Mutating a nanobody against a calcineurin-like phosphoesterase

The target is a calcineurin-like phosphoesterase domain-containing protein, possibly just one domain of it: MNSFQHFDINVVGRDFAVGDIHGHFARLLGVLDEIGFDKVIDRLFCTGNLIDRGPQSHLSVEWLDQPWFFSVQGSTEALAIEYVEGQRLDYQKYVANGASWFLELSDEKQLHFAKRFFRMPLALEVDTAEGLIGIVHACCPLPTWDLMSAVAREELPGLLQLRKSCLWSHMRLRSGDTSGIPDLRALIVGHTLVRQPEVLGNVFHIDTGGWQADGSGYFTILELATLYMHERK

The starting nanobody, numbered sequentially like the target: QVQLVESGGGLVQPGGSLRLSCAASRSLSDTNDLGWYRQAPGKERESVASHFAFDVTHYADSVKGRFTISRDNAKNTVYLQMNSLKPEDTAVYYCTTDDDYGWEDSWGQGTQVTVSS

Backbone model:
């Protein structure tokens, strides 16, 4: 299992991160155009949740196959995997959280999506000229990135606990924990909807709701090398 | 859904101690996040202590060194040990836990702690 993935420094272009997409790929393309994103030399790293809610959730695998787009597994990808594996999900809550597009697919198509989502890493890291950036969907529950990566690689026990926290935990925002992750320049996360980006320690919460149906949110695009946040488009 | 019941509140003098308990209606997983919150009259509810995966704990600055969160899996119980209590600690204390998917939290009904001379 490739729960952890490393990316070398981009010597030809820029690296960016984005929060939860939830099937709003066309809106995201508009934002990428506005910032001059160059698909030939730039890379985009998503905090996960490519699917559910939005009308273009079916484009998720096509995006994962692009040479410029990368993503950690989010909670919605994990739910799709668990559904195909026969786990007993709360069906009403799954539908209420926007999974009708997936549930209406044939068994073969559901399996196709779930197999691709299974290959998404739980965590990824990107070298930059200004330091190492980590990305997970929700939360790093351990005090250092080295410990987190060791558990993710199964060099230490606790993968089940790590996986729950990376996919679902609201720990840092609920507790107001500013301690940070000392062996990263920054950790970038999504999952928890925030009205504007929230930074606690060196943890950047960037799911500003670009996927909200009423248009009230926007995509935050964060440049990894500078930590500059392109907001509000 | 898990039901949570707090107990152990009461009236105590400044400098005293109390131990709050939170009994869960079913076994809590080691993957569940646990917390204690409090709400004083006229104030917003605030986080007091949290226990996360890998035994990571977090405390509000106002209680660090005085309060300790713990859990006893054999008894399905979460504790808050409160030492060196101050009048400012007077509040209703609530325990909370997440569900397996983080879709909703469970909260107890609360227990009153009053610190006065």
């Amino acid at each position: 299992m490739n729960s952890f993935q490393h990316f070398d420094i981009n010597v030809v272009g820029r690296d960016f991160a984005v929060g939860d997409i939830h099937g709003h790929f066309a809106r995201l393309l508009g934002v990428l155009d506005e910032i001059g994103f160059d698909k030939v030399i730039d890379r985009l790293f998503c905090t996960g949740n490519l699917i559910d809610r939005g009308p273009q959730s079916h484009l998720s695998v096509e995006w994962l196959d692009q040479p410029w787009f990368f993503s950690v597994q989010g909670s919605t990808e994990a739910l799709a995997i668990e559904y195909v594996e026969g786990q007993r999900l709360d069906y009403q809550k799954y539908v209420a959280n926007g999974a009708s597009w997936f549930l209406e697919l044939s068994d073969e198509k559901q399996l196709h999506f779930a197999k691709r989502f299974f290959r998404m890493p739980l965590a990824l890291e990107v070298d930059t000229a200004e330091g190492l950036i980590g990305i997970v969907h929700a939360c790093c529950p351990l005090p250092t990135w080295d410990l987190m990566s060791a558990v993710a690689r199964e060099e230490l026990p606790g993968l089940l606990q790590l996986r729950k926290s990376c996919l679902w935990s609201h720990m840092r925002l609920r507790s107001g924990d500013t301690s940070g992750i000392p062996d990263l320049r920054a950790l970038i996360v999504g999952h928890t909807l925030v009205r504007q980006p929230e930074v606690l320690g060196n943890v950047f919460h960037i799911d500003t709701g670009g996927w909200q149906a009423d248009g009230s949110g926007y995509f935050t695009i964060l440049e990894l090398a500078t930590l500059y946040m392109h907001e509000r488009k | 859904q898990v039901q949570l019941v707090e107990s152990g509140g009461g009236l105590v003098q400044p400098g005293g101690s109390l131990r709050l308990s939170c009994a869960a209606s079913r076994s809590l997983s080691d993957t569940n996040d646990l917390g204690w919150y409090r709400q004083a009259p006229g104030k917003e509810r605030e986080s007091v202590a949290s226990h996360f995966a890998f035994d990571v704990t977090h405390y509000a600055d106002s209680v660090k060194g005085r309060f300790t969160i713990s859990r006893d899996n054999a008894k399905n119980t979460v504790y808050l040990q409160m030492n060196s209590l101050k009048p400012e600690d007077t509040a209703v204390y609530y325990c909370t836990t997440d569900d397996d998917y983080g879709w909703e939290d469970s909260w107890g009904q609360g227990t009153q702690v009053t610190v006065s001379s």

No experiment stands behind these structures or binding outcomes; all are computed predictions.

In the binder's CDR3, Thr96 has no steady contact, while Tyr101 lies against target Leu79, Leu89 and Trp168 and hydrogen-bonds to Glu82. Would mutating threonine 96 to glutamate and tyrosine 101 to arginine worsen predicted binding?

Prediction: No, it improves, and this pair becomes the incumbent, the best design so far. Glu96 forms a salt bridge with target Arg174. Arg101 forms one with target Glu82, hydrogen-bonds to Arg88's backbone and stays against Trp168. Complementary charges probably help, though neither mutation can be credited alone.

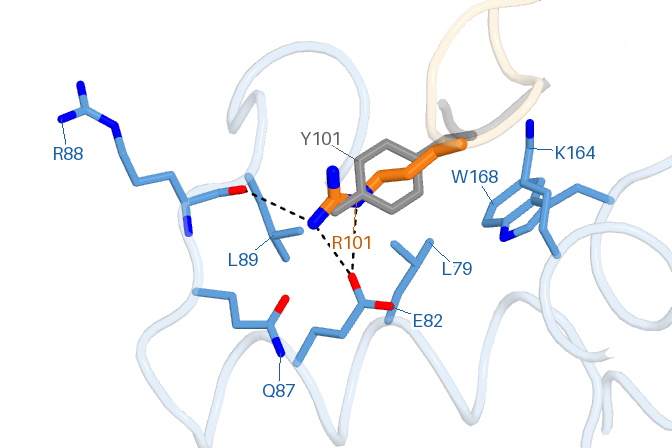
Tyrosine 101 to arginine near Glu82, Arg88 and Trp168, with the old side chain gray, the new orange and target residues blue. Each close-up shows one of several predicted models, with close polar atoms joined by dashes; the text follows the consensus of the predictions, so the two can differ.

The binder's Asp33, in CDR1, hydrogen-bonds to target Ser169, and its Arg101 pairs with target Glu82. What would you expect from aspartate 33 to asparagine with arginine 101 to phenylalanine?

Prediction: Expect much weaker binding, so the incumbent stays. Asn33 only grazes Ser169. Phe101 gains a backbone hydrogen bond to target Trp168 but meets Glu82 without a balancing charge. Either lost polar interaction could be responsible.

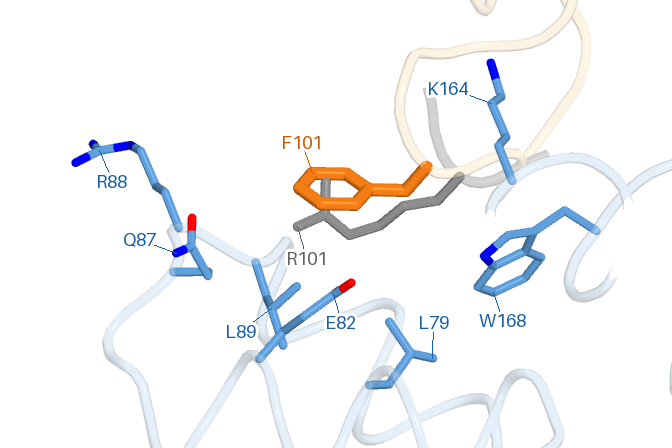
Arginine 101 to phenylalanine near target Glu82 and Trp168.

In CDR3, Asp100 brushes target Lys164, and Gly102 brushes target Lys164, Trp168 and His170. What might aspartate 100 to serine with glycine 102 to aspartate do to modelled binding?

Prediction: Probably weaken it greatly. Asp102 gains a salt bridge with target Lys93, but binder Thr31 and Asp99 lose their backbone hydrogen bonds to Lys164. Replacing the flexible glycine may reshape the loop.

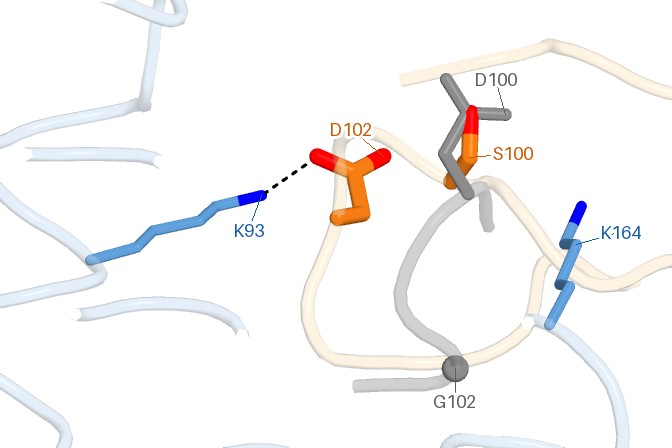
Aspartate 100 to serine and glycine 102 to aspartate near target Lys93 and Lys164, with the old binder overlaid on the new pose.

CDR1's Asp30 only skims target Gln161. Would aspartate 30 to threonine loosen the predicted hold?

Prediction: No, the hold is about the same, and Asp30 stays. Threonine skims Gln161 too, suggesting this charge matters little.

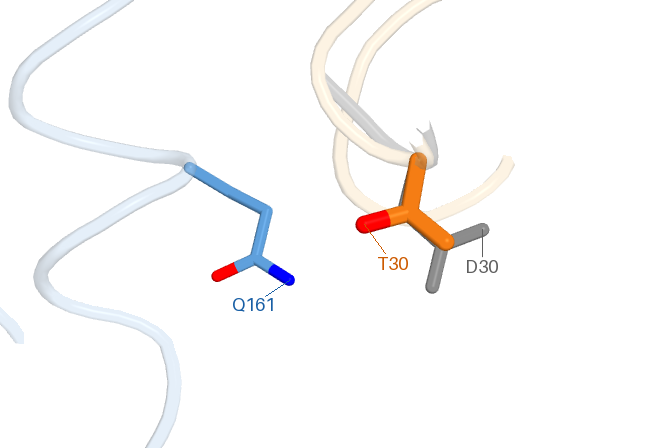
Aspartate 30 to threonine beside target Gln161.

CDR2's Ala53 lightly touches target Pro141, Gln161 and Ser165. Is alanine 53 to histidine a computed gain, loss or wash?

Prediction: A large loss. Histidine hydrogen-bonds to Gln161's backbone and presses against Gln161, Lys164 and Ser165. These added contacts do not explain the result; the ring may crowd a tight spot.

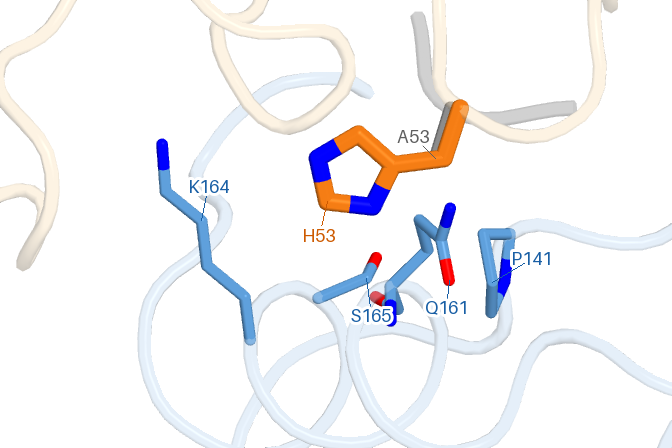
Alanine 53 to histidine among target Gln161, Lys164 and Ser165.

CDR2's Phe52 rests against target Met171 and Ser175. Does phenylalanine 52 to glycine do anything to predicted binding?

Prediction: Yes, it strengthens it, and Gly52 joins the incumbent. Glycine hardly reaches Met171, but binder Ser50 now settles against it. Removing the ring may let CDR2 sit more comfortably.

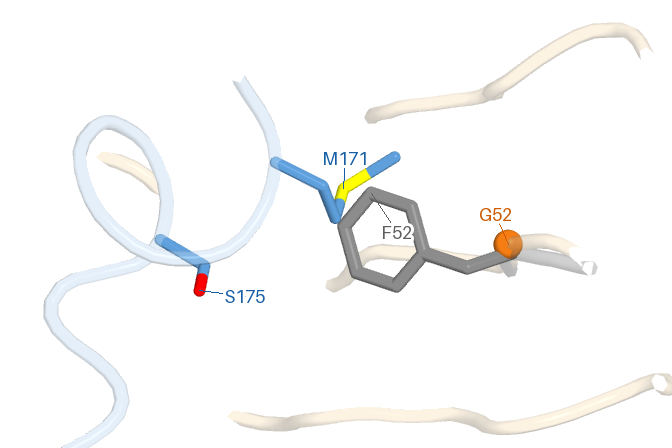
Phenylalanine 52 to glycine near target Met171 and Ser175.

CDR3's Trp103 nestles among target Leu79, Lys93, Tyr94 and Asn97. Would tryptophan 103 to arginine be expected to bind less well than the incumbent?

Prediction: Yes, less well. Arg103 leaves that patch for target Trp168 and a salt bridge with Glu82. Binder Arg101 trades its contacts with target Arg88 and Leu89 for a hydrogen bond to Gln87. Another charge pair apparently cannot replace the broad ring.

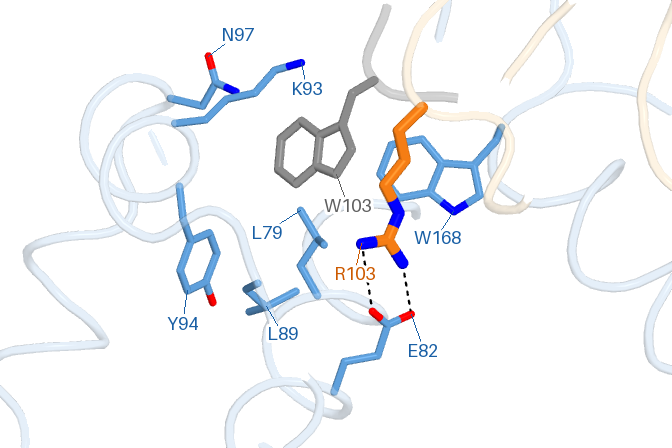
Tryptophan 103 to arginine near target Leu79, Glu82, Tyr94 and Trp168.

CDR2's Ser50 lies against target Met171. What would you expect from serine 50 to asparagine?

Prediction: Expect roughly unchanged binding, so serine stays. Asparagine keeps Met171 and also reaches target Ser175; either small polar residue seems to fit.

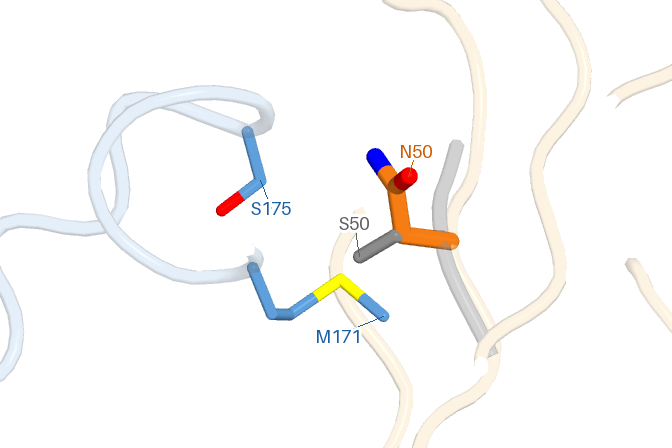
Serine 50 to asparagine beside target Met171 and Ser175.

In CDR3, Asp99's backbone hydrogen-bonds to target Lys164, and Asp105 forms a salt bridge with target Arg174. What, if anything, would aspartate 99 to glycine with aspartate 105 to glutamate do to modelled binding?

Prediction: Probably next to nothing, and neither is kept. Both interactions survive, as a backbone bond needs no side chain and glutamate retains the charge. Binder Arg101 loses its bond to target Arg88 without evident net cost.

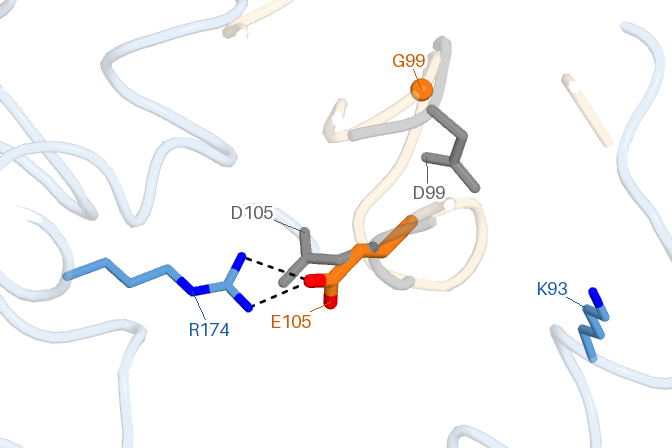
Aspartate 99 to glycine and aspartate 105 to glutamate, with target Lys93 and Arg174.

The binder's Asp33 hydrogen-bonds to target Ser169 and touches Met171, while its Asp105 still pairs with target Arg174. Would aspartate 33 to glutamate with aspartate 105 to glutamine loosen the predicted hold?

Prediction: No, it tightens, and both enter the incumbent. The longer Glu33 keeps its contacts and fits more closely against Ser169. Gln105 gives up the salt bridge, perhaps affordable because binder Glu96 also serves Arg174. Binder Glu104 additionally settles against target Lys93. Which mutation drives the gain is unresolved.

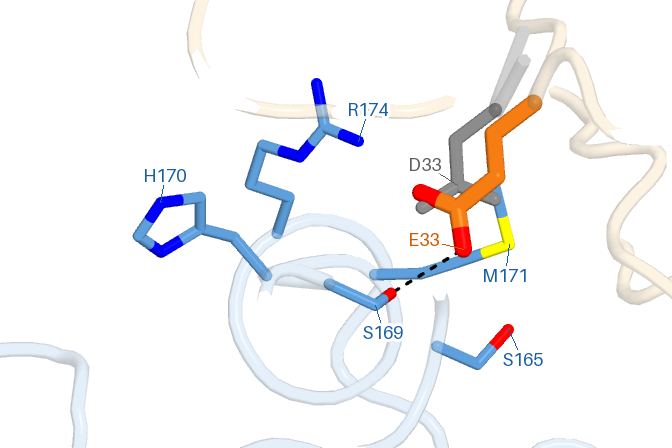
Aspartate 33 to glutamate beside target Ser169 and Met171.

CDR2's Val56 grazes target Pro141, and CDR3's Glu104 lies along target Lys93, forming a salt bridge. Is valine 56 to tryptophan with glutamate 104 to tryptophan a computed gain, loss or wash?

Prediction: A wash, so the incumbent stands. Trp56 reaches target Met171 and hydrogen-bonds to Asp177, while Trp104 touches Lys93 without the charge pairing. The effects may cancel.

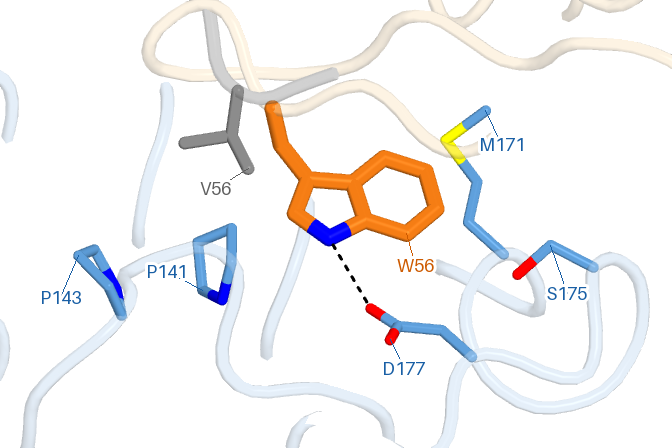
Valine 56 to tryptophan near target Met171 and Asp177.

CDR2's His51 makes only glancing contact with target Met171. Does histidine 51 to arginine change predicted binding at all?

Prediction: Not really, and histidine stays. Arginine remains just as marginal, apparently finding no partner for its charge.

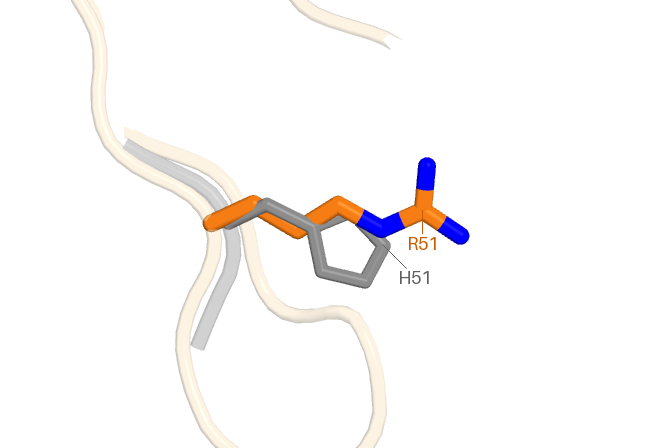
Histidine 51 to arginine, with no target residue close enough to draw.

The binder's Gly102 skims target Lys164 and Trp168, and its Trp103 covers target Leu79, Lys93, Tyr94, Asn97 and Trp168. Would glycine 102 to leucine with tryptophan 103 to serine be expected to bind less well?

Prediction: Yes, far less well. Leu102 takes over most of tryptophan's patch, while Ser103 only brushes Lys93. Binder Asp99 and Arg101 lose hydrogen bonds to target Lys164 and Arg88, respectively, suggesting that filling the patch from the neighboring position distorts CDR3.

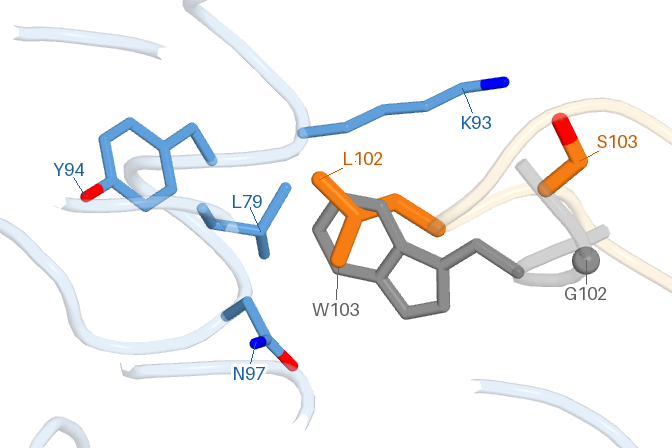
Glycine 102 to leucine and tryptophan 103 to serine near target Leu79, Lys93 and Tyr94, with the old binder overlaid on the new pose.

In CDR1, Thr31 touches target Gln161 and bonds through its backbone to Lys164, while Glu33 hydrogen-bonds to target Ser169. What would you expect from threonine 31 to isoleucine with glutamate 33 to isoleucine?

Prediction: Expect much weaker binding. Ile31 makes no steady contact, and Ile33 lies against Ser169 and Met171 without the hydrogen bond. Binder Asp98 and Asp99 also release Lys164, with Asp98 turning to target Arg174. Nonpolar side chains seem to unsettle this polar network.

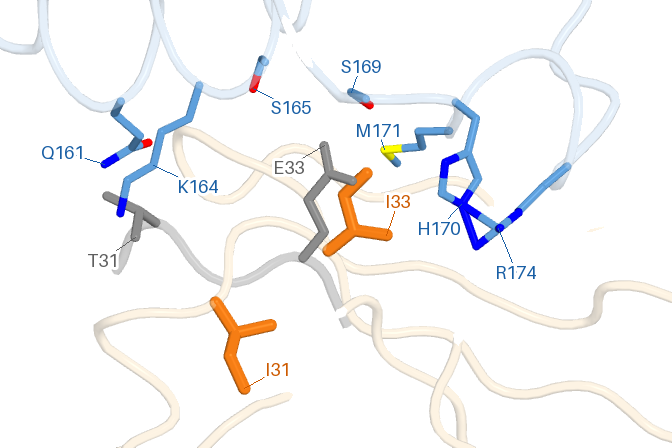
Threonine 31 and glutamate 33 to isoleucine near target Gln161, Lys164 and Ser169.

The binder's Asp30 skims target Gln161, and its Phe54, in CDR2, sits among target Pro141, Leu142, Gly158, Gln161 and Leu162. What might aspartate 30 to glutamate with phenylalanine 54 to isoleucine do to modelled binding?

Prediction: Probably weaken it greatly. Glu30 stays peripheral, and Ile54 keeps the pocket but misses Gly158. Since position 30 tolerated threonine, underfilling this largely hydrophobic pocket is the likelier cause, though it is not isolated.

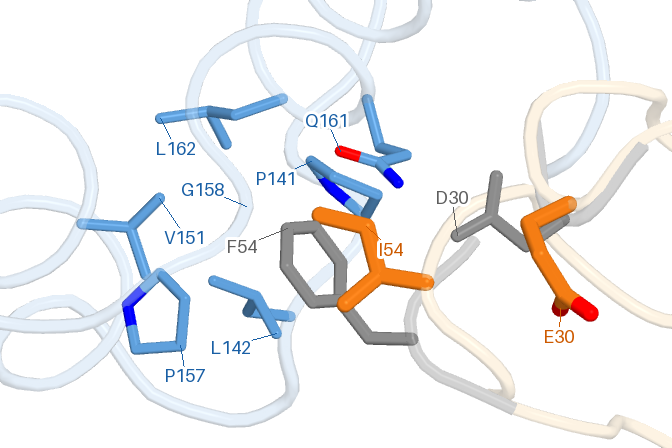
Phenylalanine 54 to isoleucine and aspartate 30 to glutamate, with target Pro141, Leu142, Gly158 and Gln161.

The binder's Asp99 bonds through its backbone to target Lys164, and its Trp103 spans the target patch around Leu79, Tyr94 and Trp168. Would aspartate 99 to tryptophan with tryptophan 103 to phenylalanine loosen the predicted hold?

Prediction: Yes, greatly. Trp99 finds no steady contact, and the smaller Phe103 misses Tyr94 and Trp168. Binder Thr31 and Asp98 lose Lys164 too. Glycine was tolerated at 99 in an earlier pair, so bulk there may hurt, as may the smaller ring at 103.

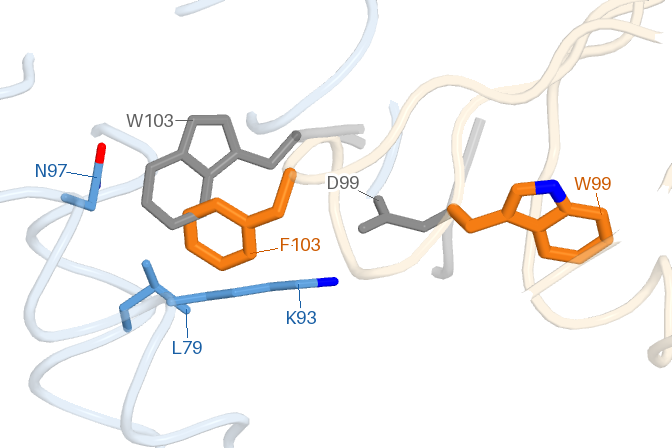
Aspartate 99 to tryptophan and tryptophan 103 to phenylalanine, with target Leu79, Lys93 and Asn97 and the old binder overlaid on the new pose.

The best design overall carries Glu33, Gly52, Glu96, Arg101 and Gln105. It is predicted to bind far better than the start, with a confidently modelled interface: QVQLVESGGGLVQPGGSLRLSCAASRSLSDTNELGWYRQAPGKERESVASHGAFDVTHYADSVKGRFTISRDNAKNTVYLQMNSLKPEDTAVYYCETDDDRGWEQSWGQGTQVTVSS

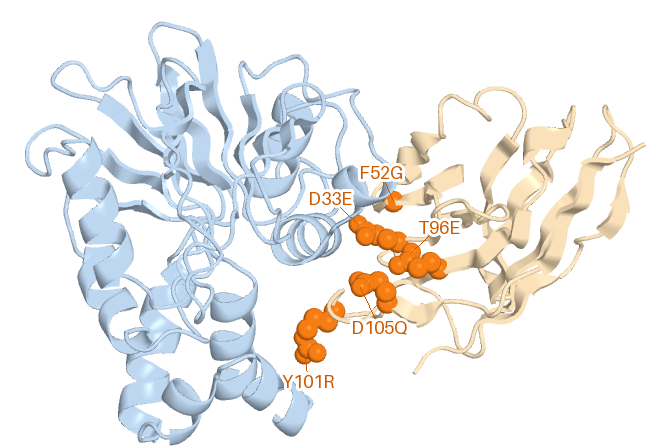
The final complex, target pale blue and binder pale orange, with side chains that differ from the start as orange spheres.

What does this target want from a binder? The predictions favor large aromatics at binder positions 54 and 103: phenylalanine in the target pocket around Leu142 and Leu162, and tryptophan across target Leu79, Tyr94 and Trp168. They favor complementary charges, with binder Arg101 facing target Glu82, and binder Glu96, Asp98 and Glu104 facing target Arg174, Lys164 and Lys93. Binder Glu33 supplies a hydrogen bond to target Ser169, while the backbones of binder Thr31 and Asp99 hold target Lys164.

They also favor keeping binder positions 52, 53 and 102 small, whereas 30, 50 and 51 tolerate some change. They disfavor replacing the aromatic anchors, making CDR1's polar contacts greasy, and adding contacts at the expense of the network around target Lys164.